# Exploring a minibinder's interface with a DUF7674 protein

The target is a DUF7674 domain-containing protein from Hymenobacter.

Target sequence: MLTIMLTPNETIQLLISNFPDLALKLQPVPRCGGFYRPLGQFALYTHQAILANQLTRLRQCFAVAEELLRRGNAYLAAAMETIYLPDLHLDDTPEGVALARQLMPTRLFQAYEHQRADILA

Starting 64-residue minibinder: MKAEEIAKLYKEGKISYKEFLEMMKKELIKEHKRDYGEDANYSEEDLLNYIKNGIRFWLFLIKQ

The two are predicted to dock like this:
């Protein structure tokens, strides 16, 4: 049985420390409110970097996403595949698919391919 | 009933898909109100996204 390495509140703190702008939208909650909201907001933040063609920020987002997958448990991994990655909307264009292939670190790209296969099935 | 318990009932075939959706939506609304309902940044859009994301998350975990 895996020990939970990152809680939802620790995930919020990691995101805010790397992306202070997210503090306007993310606050820790007393009861540890789940991964759904932090990863939803992170997806919107990353998507904005994609739309604005901010490649340095996008690489930073993907590096933090990789760290979440590396340190997280199965619950966080599920949230990355069902919330974060789909809401990046990378599959909407060939350019988005190319960005994923070119810029995503290994764990993140494997998760991206896994969630794409689930959608196509 | 907690979201994980609702998901377990559905995975075990003890409730229908329709019952799962109804029960999960109610629980997710309750969770959101409890944790974020007094937050100055609370919005109806935030609640709708929370419900969507929670259902998507638990359905994925059931498939594992």

The site comprises a target loop (Pro28 to Gly34), a largely hydrophobic helical surface (Tyr36, Tyr75, Ala78, Ala79, Thr82, Ile83), and charged residues including Arg37, Asp87 and Asp118. The binder meets it mainly through helices 2 and 3. Every structure and binding outcome described here comes from computational prediction, not measurement.

Each mutant is made from and compared with the reference, the best design so far. All substitutions are in the binder.

## 1. L28M and R56K

Binder Leu28 rests against target Tyr36, while binder Arg56 hydrogen-bonds to the target's Thr82 backbone and forms a salt bridge with its Asp87. The substitutions are predicted to be tolerated, without gain, so the reference stays. Methionine keeps the tyrosine contact, and lysine keeps the hydrogen bond but loses the salt bridge, which appears dispensable here.

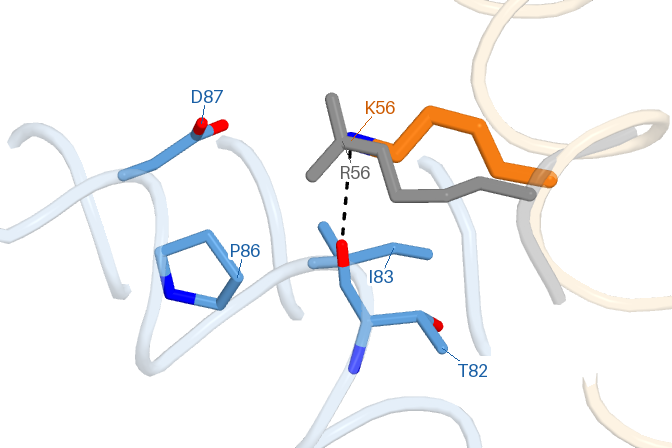
R56K near target Thr82 and Asp87, with the old side chain gray, the new one orange and target residues blue. Here and below, any dashes link polar atoms that lie close in one sampled model; only those that persist from model to model count as bonds in the text.

## 2. L28W and R56Y

The same positions, facing target Tyr36, Thr82 and Asp87, now become aromatic. Predicted affinity decreases, and the mutant cannot be placed reliably on the target. Either ring may be too bulky.

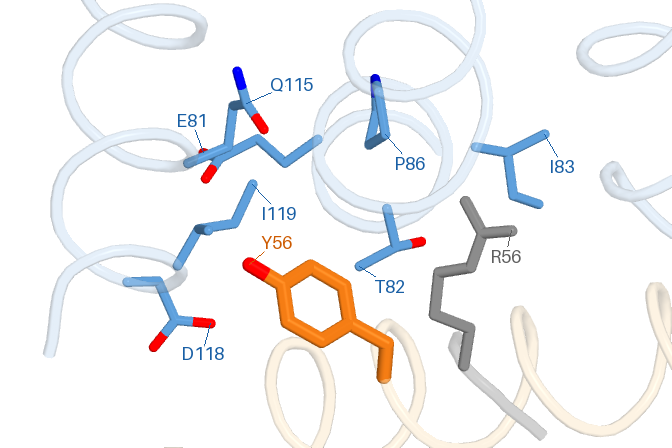
R56Y overlaid on the reference pose, near target Thr82, Ile83 and Pro86.

## 3. E31N and F57G

Binder Glu31 grazes target Tyr36, whereas binder Phe57 nestles among target Tyr36, Tyr75, Ala78 and Ala79. The pair is predicted to diminish binding, and no dependable complex emerges. Glycine probably leaves a cavity and weakens the helix, though E31N may contribute.

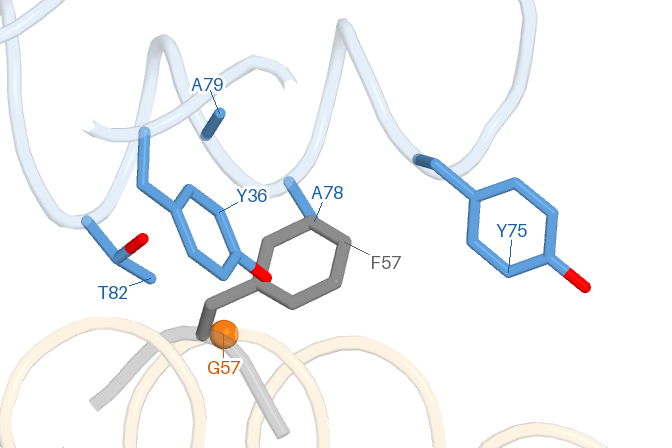
F57G amid target Tyr36, Tyr75, Ala78 and Ala79.

## 4. R34E and Y36M

Binder Arg34 lies against the like-charged target Arg31, and the binder's own Tyr36 touches target Val29 and Arg37. Predicted affinity is essentially unchanged, and neither substitution is kept. Glutamate finds no stable partner and methionine only brushes target Arg37, which switches to binder His32 and Asp35. Reduced repulsion may offset lost packing.

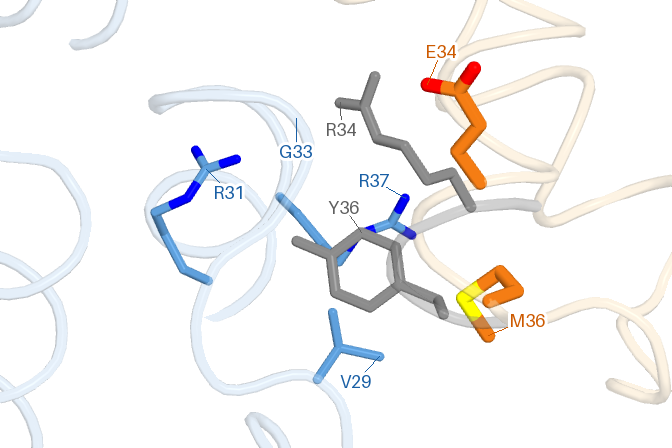
R34E and Y36M near target Val29, Arg31 and Arg37.

## 5. L28M and F60H

Binder Leu28 meets target Tyr36, and binder Phe60 covers target Ala78, Glu81, Thr82 and His114. The mutant is predicted to be neutral and is set aside. Methionine preserves leucine's contact, and histidine still reaches target Ala78 and Thr82, suggesting that a smaller ring suffices.

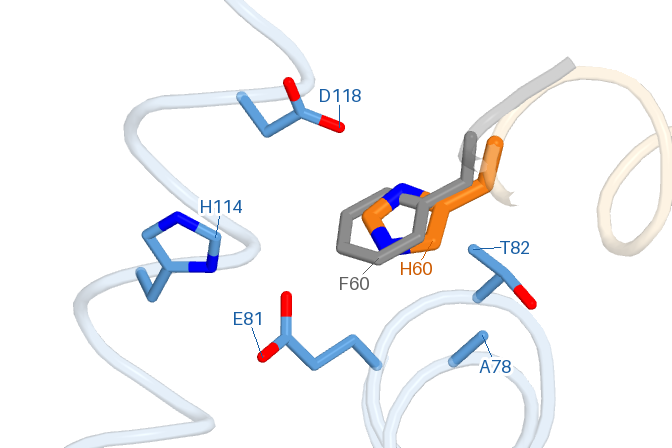
F60H beside target Ala78, Glu81, Thr82 and His114.

## 6. N53Y

Binder Asn53, in helix 3, touches target Ile83. Tyrosine here is predicted to boost binding, and this mutant becomes the reference. The ring adds contacts with target Tyr36 and Gly40, while its hydroxyl hydrogen-bonds to target Asp87, so it likely suits a hydrophobic patch with a polar rim. Elsewhere, binder Asp35 engages the target loop and binder Leu28 loses its packing.

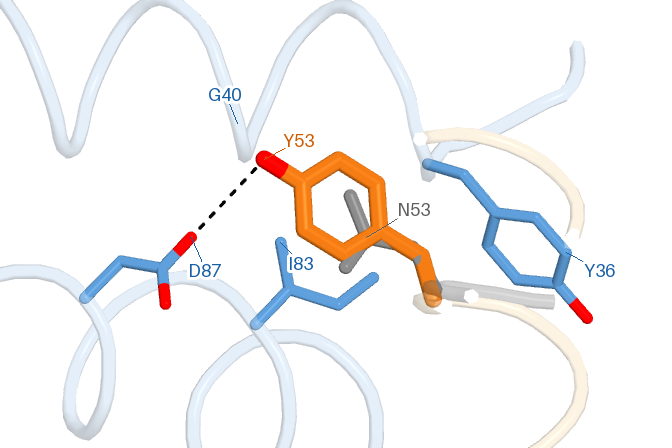
N53Y among target Tyr36, Gly40, Ile83 and Asp87.

## 7. G54Y

Binder Gly54 makes only glancing contact with target Tyr36. The substitution is predicted to be severely damaging, leaving the binding mode uncertain. Helix 3 probably passes too close to the target here to accommodate a ring.

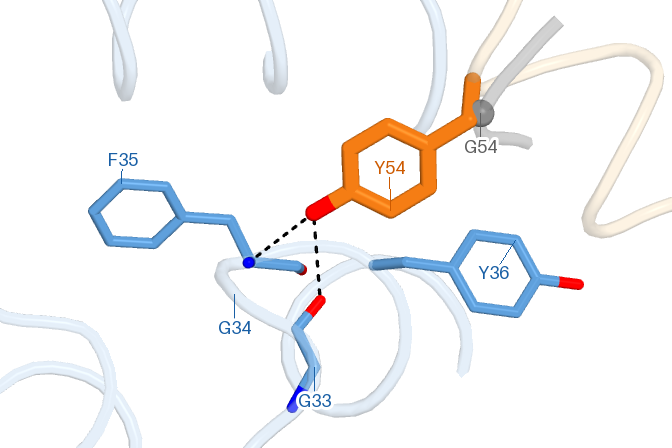
G54Y near target Gly33, Gly34, Phe35 and Tyr36.

## 8. D46L

Binder Asp46, initially salt-bridged to target Arg37, only skims it in the reference. With leucine, predicted affinity decreases and no reliable arrangement is found. So faint a contact hardly explains this, though a negative charge near the arginine may still help.

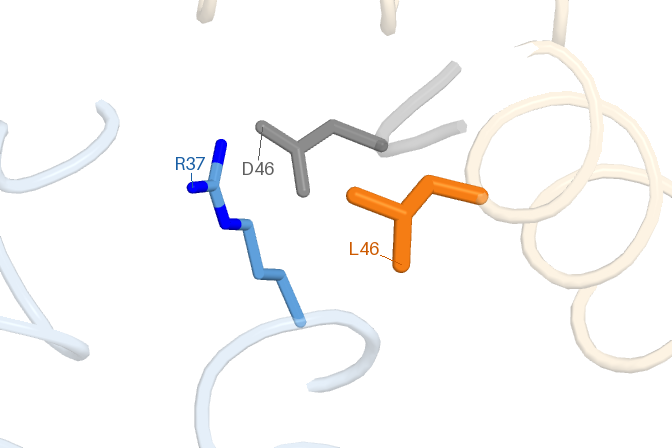
D46L beside target Arg37.

## 9. Y53R

Binder Tyr53 spans target Tyr36, Gly40, Ile83 and Asp87. Arginine is predicted to be tolerated, but the reference keeps tyrosine. The binder shifts, with arginine touching target Ile83, hydrogen-bonding to the Thr82 backbone and pairing with Asp87. These polar gains may balance the loop contacts that binder Asp35 loses.

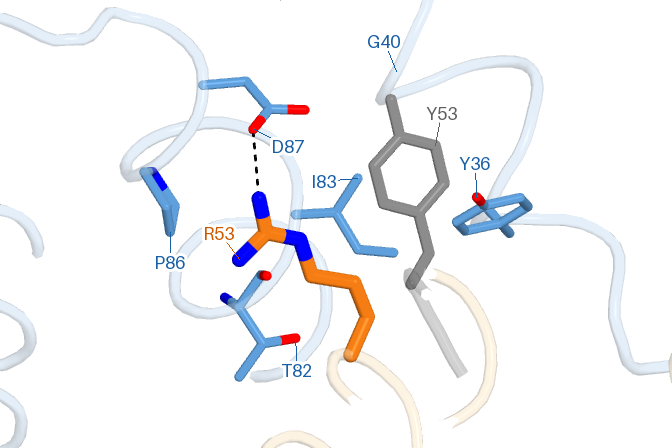
Y53R with target Tyr36, Thr82, Ile83 and Asp87.

## 10. Y36H and F57W

Binder Tyr36 now leans on target Pro28, Pro30 and Arg37, while binder Phe57 fills the pocket between target Tyr36 and Tyr75. Predicted affinity decreases sharply, with no trustworthy complex to inspect. Tryptophan may overfill the pocket, and histidine may cover the prolines less well.

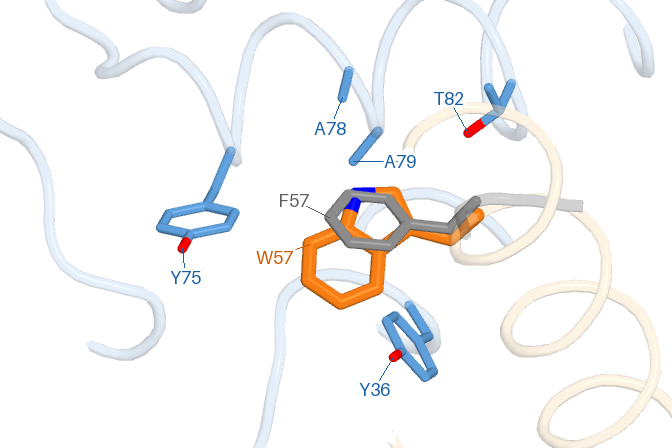
F57W amid target Tyr36, Tyr75, Ala78 and Ala79.

## 11. D35P and Q64R

Binder Asp35 hydrogen-bonds to the backbone of target Arg31, Cys32 and Gly34, and the binder's terminal Gln64 brushes target His114 and Asp118. Together the substitutions are predicted to diminish binding greatly, and the binder's position is unresolved. Proline is the likelier cause, since it lacks both a backbone NH and a carboxylate.

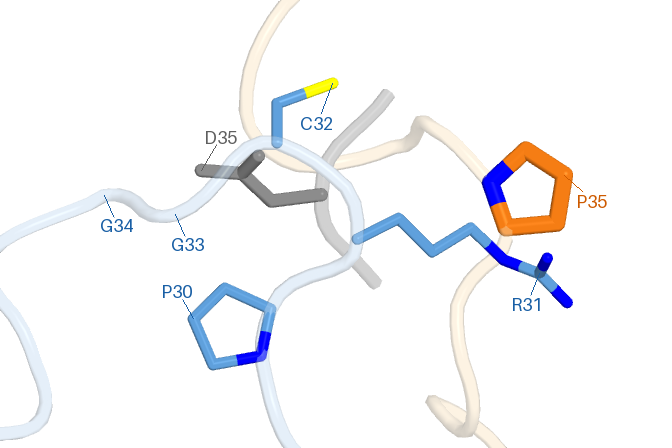
D35P overlaid on the reference pose, beside target Pro30 to Gly34.

## 12. E31R and F57Y

Binder Glu31 lies at the fringe of target Tyr36, and binder Phe57 occupies the tyrosine- and alanine-lined pocket. This combination is predicted to be highly damaging and yields no credible placement. Burying a hydroxyl could be costly, although the charge reversal cannot be excluded as a cause.

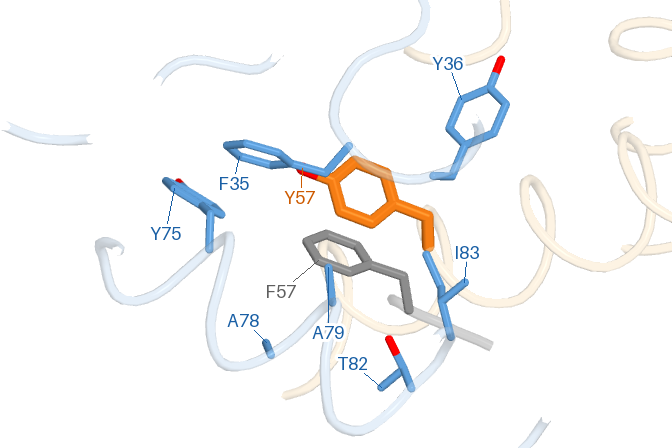
F57Y surrounded by target Phe35, Tyr36, Tyr75 and Ala79.

## 13. L28A and R56E

Binder Leu28 now scarcely reaches target Tyr36, while binder Arg56 holds target Thr82 and Asp87. Predicted affinity decreases steeply, and the interface cannot be modelled with confidence. Repulsion between the new glutamate and target Asp87 is a plausible reason.

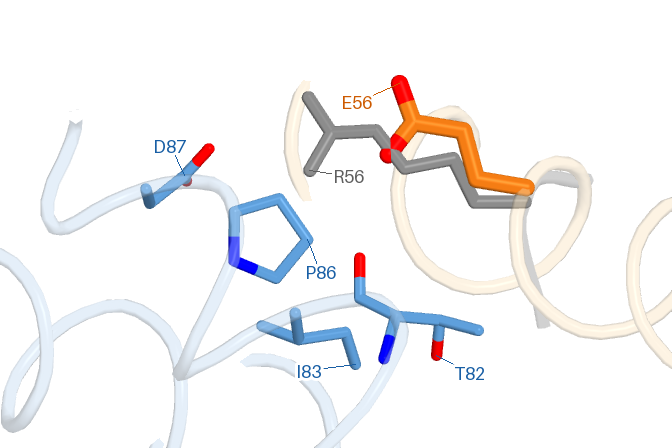
R56E overlaid on the reference pose, near target Thr82 and Asp87.

## 14. F60W

Binder Phe60 lies across target Ala78, Glu81, Thr82, His114 and Asp118. Tryptophan is predicted to diminish binding markedly, and no clear docking geometry remains. Given the earlier tolerance of histidine, this spot seems to limit ring size.

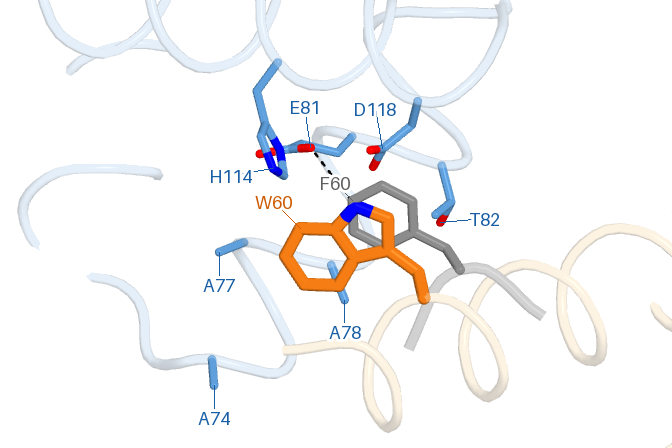
F60W beside target Ala78, Glu81, Thr82 and His114.

## 15. D35E and L48E

Binder Asp35 grips the target loop, whereas binder Leu48 has no lasting target contact. The pair is predicted to be strongly advantageous and enters the reference. Binder Glu35 retains the loop contacts and adds hydrogen bonds to the backbone of target Arg31 and Gly33, and binder Phe57 gains target Phe35. The longer side chain probably seats its carboxylate better among the loop's NH groups. Binder Glu48 stays off the target but could contribute indirectly.

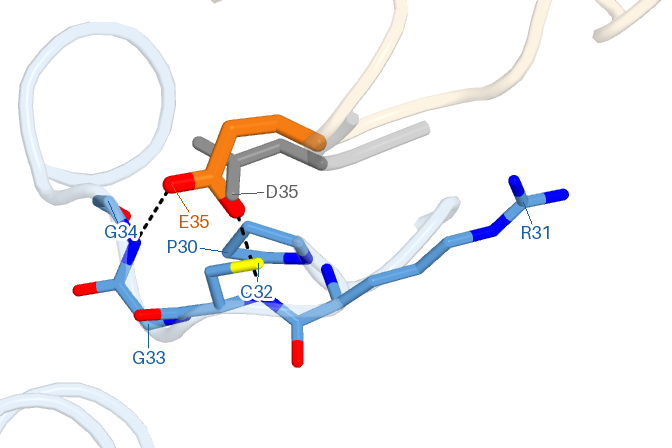
D35E with target Pro30, Arg31, Cys32, Gly33 and Gly34.

## 16. L28A and L61M

Binder Leu28 grazes target Tyr36, and binder Leu61 rests on target Tyr75 and Ala78. Predicted affinity increases, so both substitutions are carried forward. Alanine has no consistent target contact, methionine touches only target Tyr75, and the contact with target Phe35 disappears, so contacts do not explain the gain. The result does point to R56E as the likely problem in mutant 13.

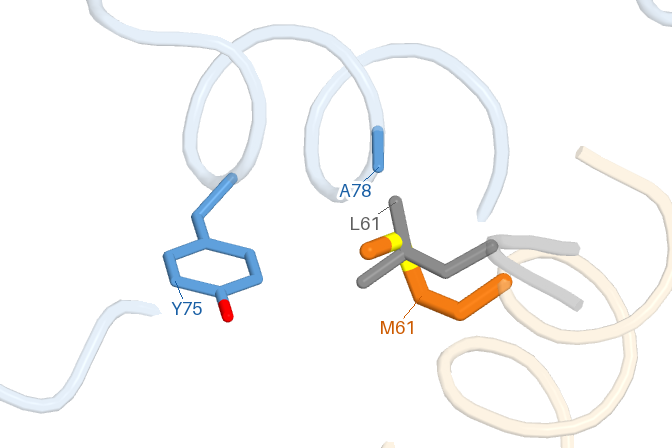
L61M next to target Tyr75 and Ala78.

## 17. E4R and F57Y

Binder Glu4, in helix 1, lightly touches target Tyr75, which also lines the pocket around binder Phe57. The mutant is predicted to be damaging. Arginine remains peripheral, while the new tyrosine keeps target Tyr36, Ala78 and Ala79 but loses Tyr75. This again suggests an unwelcome hydroxyl, although F57Y is not tested alone.

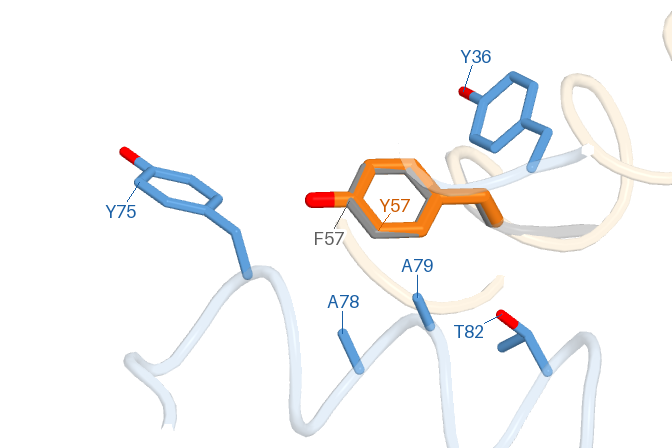
F57Y among target Tyr36, Tyr75, Ala78 and Ala79.

## 18. K52M

Binder Lys52, originally paired with target Asp87, now hardly reaches it. Methionine leaves predicted affinity about level, and the reference stands. It makes no persistent contact, so this position probably contributes little.

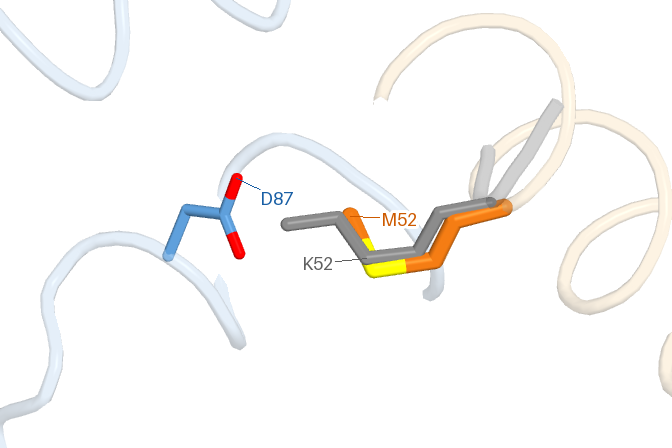
K52M near target Asp87.

## What the predictions favor

The best design is mutant 16, carrying L28A, D35E, L48E, N53Y and L61M. Its interface is modelled with confidence, and it is predicted to bind far better than the starting design.

Final sequence: MKAEEIAKLYKEGKISYKEFLEMMKKEAIKEHKREYGEDANYSEEDLENYIKYGIRFWLFMIKQ

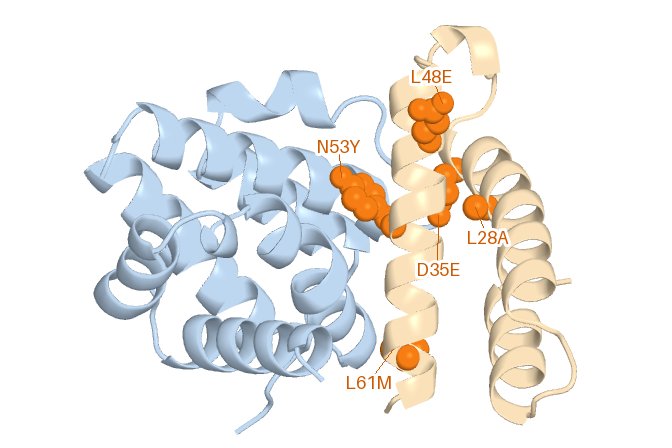
The final complex, with the target pale blue, the binder pale orange and side chains that differ from the start as orange spheres.

Along binder helix 3, the predictions favor closely fitted hydrophobic residues: Phe57 in the pocket, a ring no larger than phenylalanine at 60, Tyr50 and Trp58 against target Tyr36, and methionine or leucine at 61 against target Tyr75. Target Asp87 suits long hydrogen-bond donors, with tyrosine or arginine at binder position 53 and arginine at 56, where lysine is also tolerated. Binder Lys63 complements target Asp118. At the target loop, the predictions favor a carboxylate at binder position 35, apparently best as glutamate, with binder Tyr36 covering the nearby prolines.

They disfavor a bulky ring at binder position 54, tryptophan at 60 and leucine at 46. Less certainly, because the evidence comes from paired substitutions, they also disfavor proline at 35, glutamate or tyrosine at 56, and glycine, tyrosine or tryptophan at 57.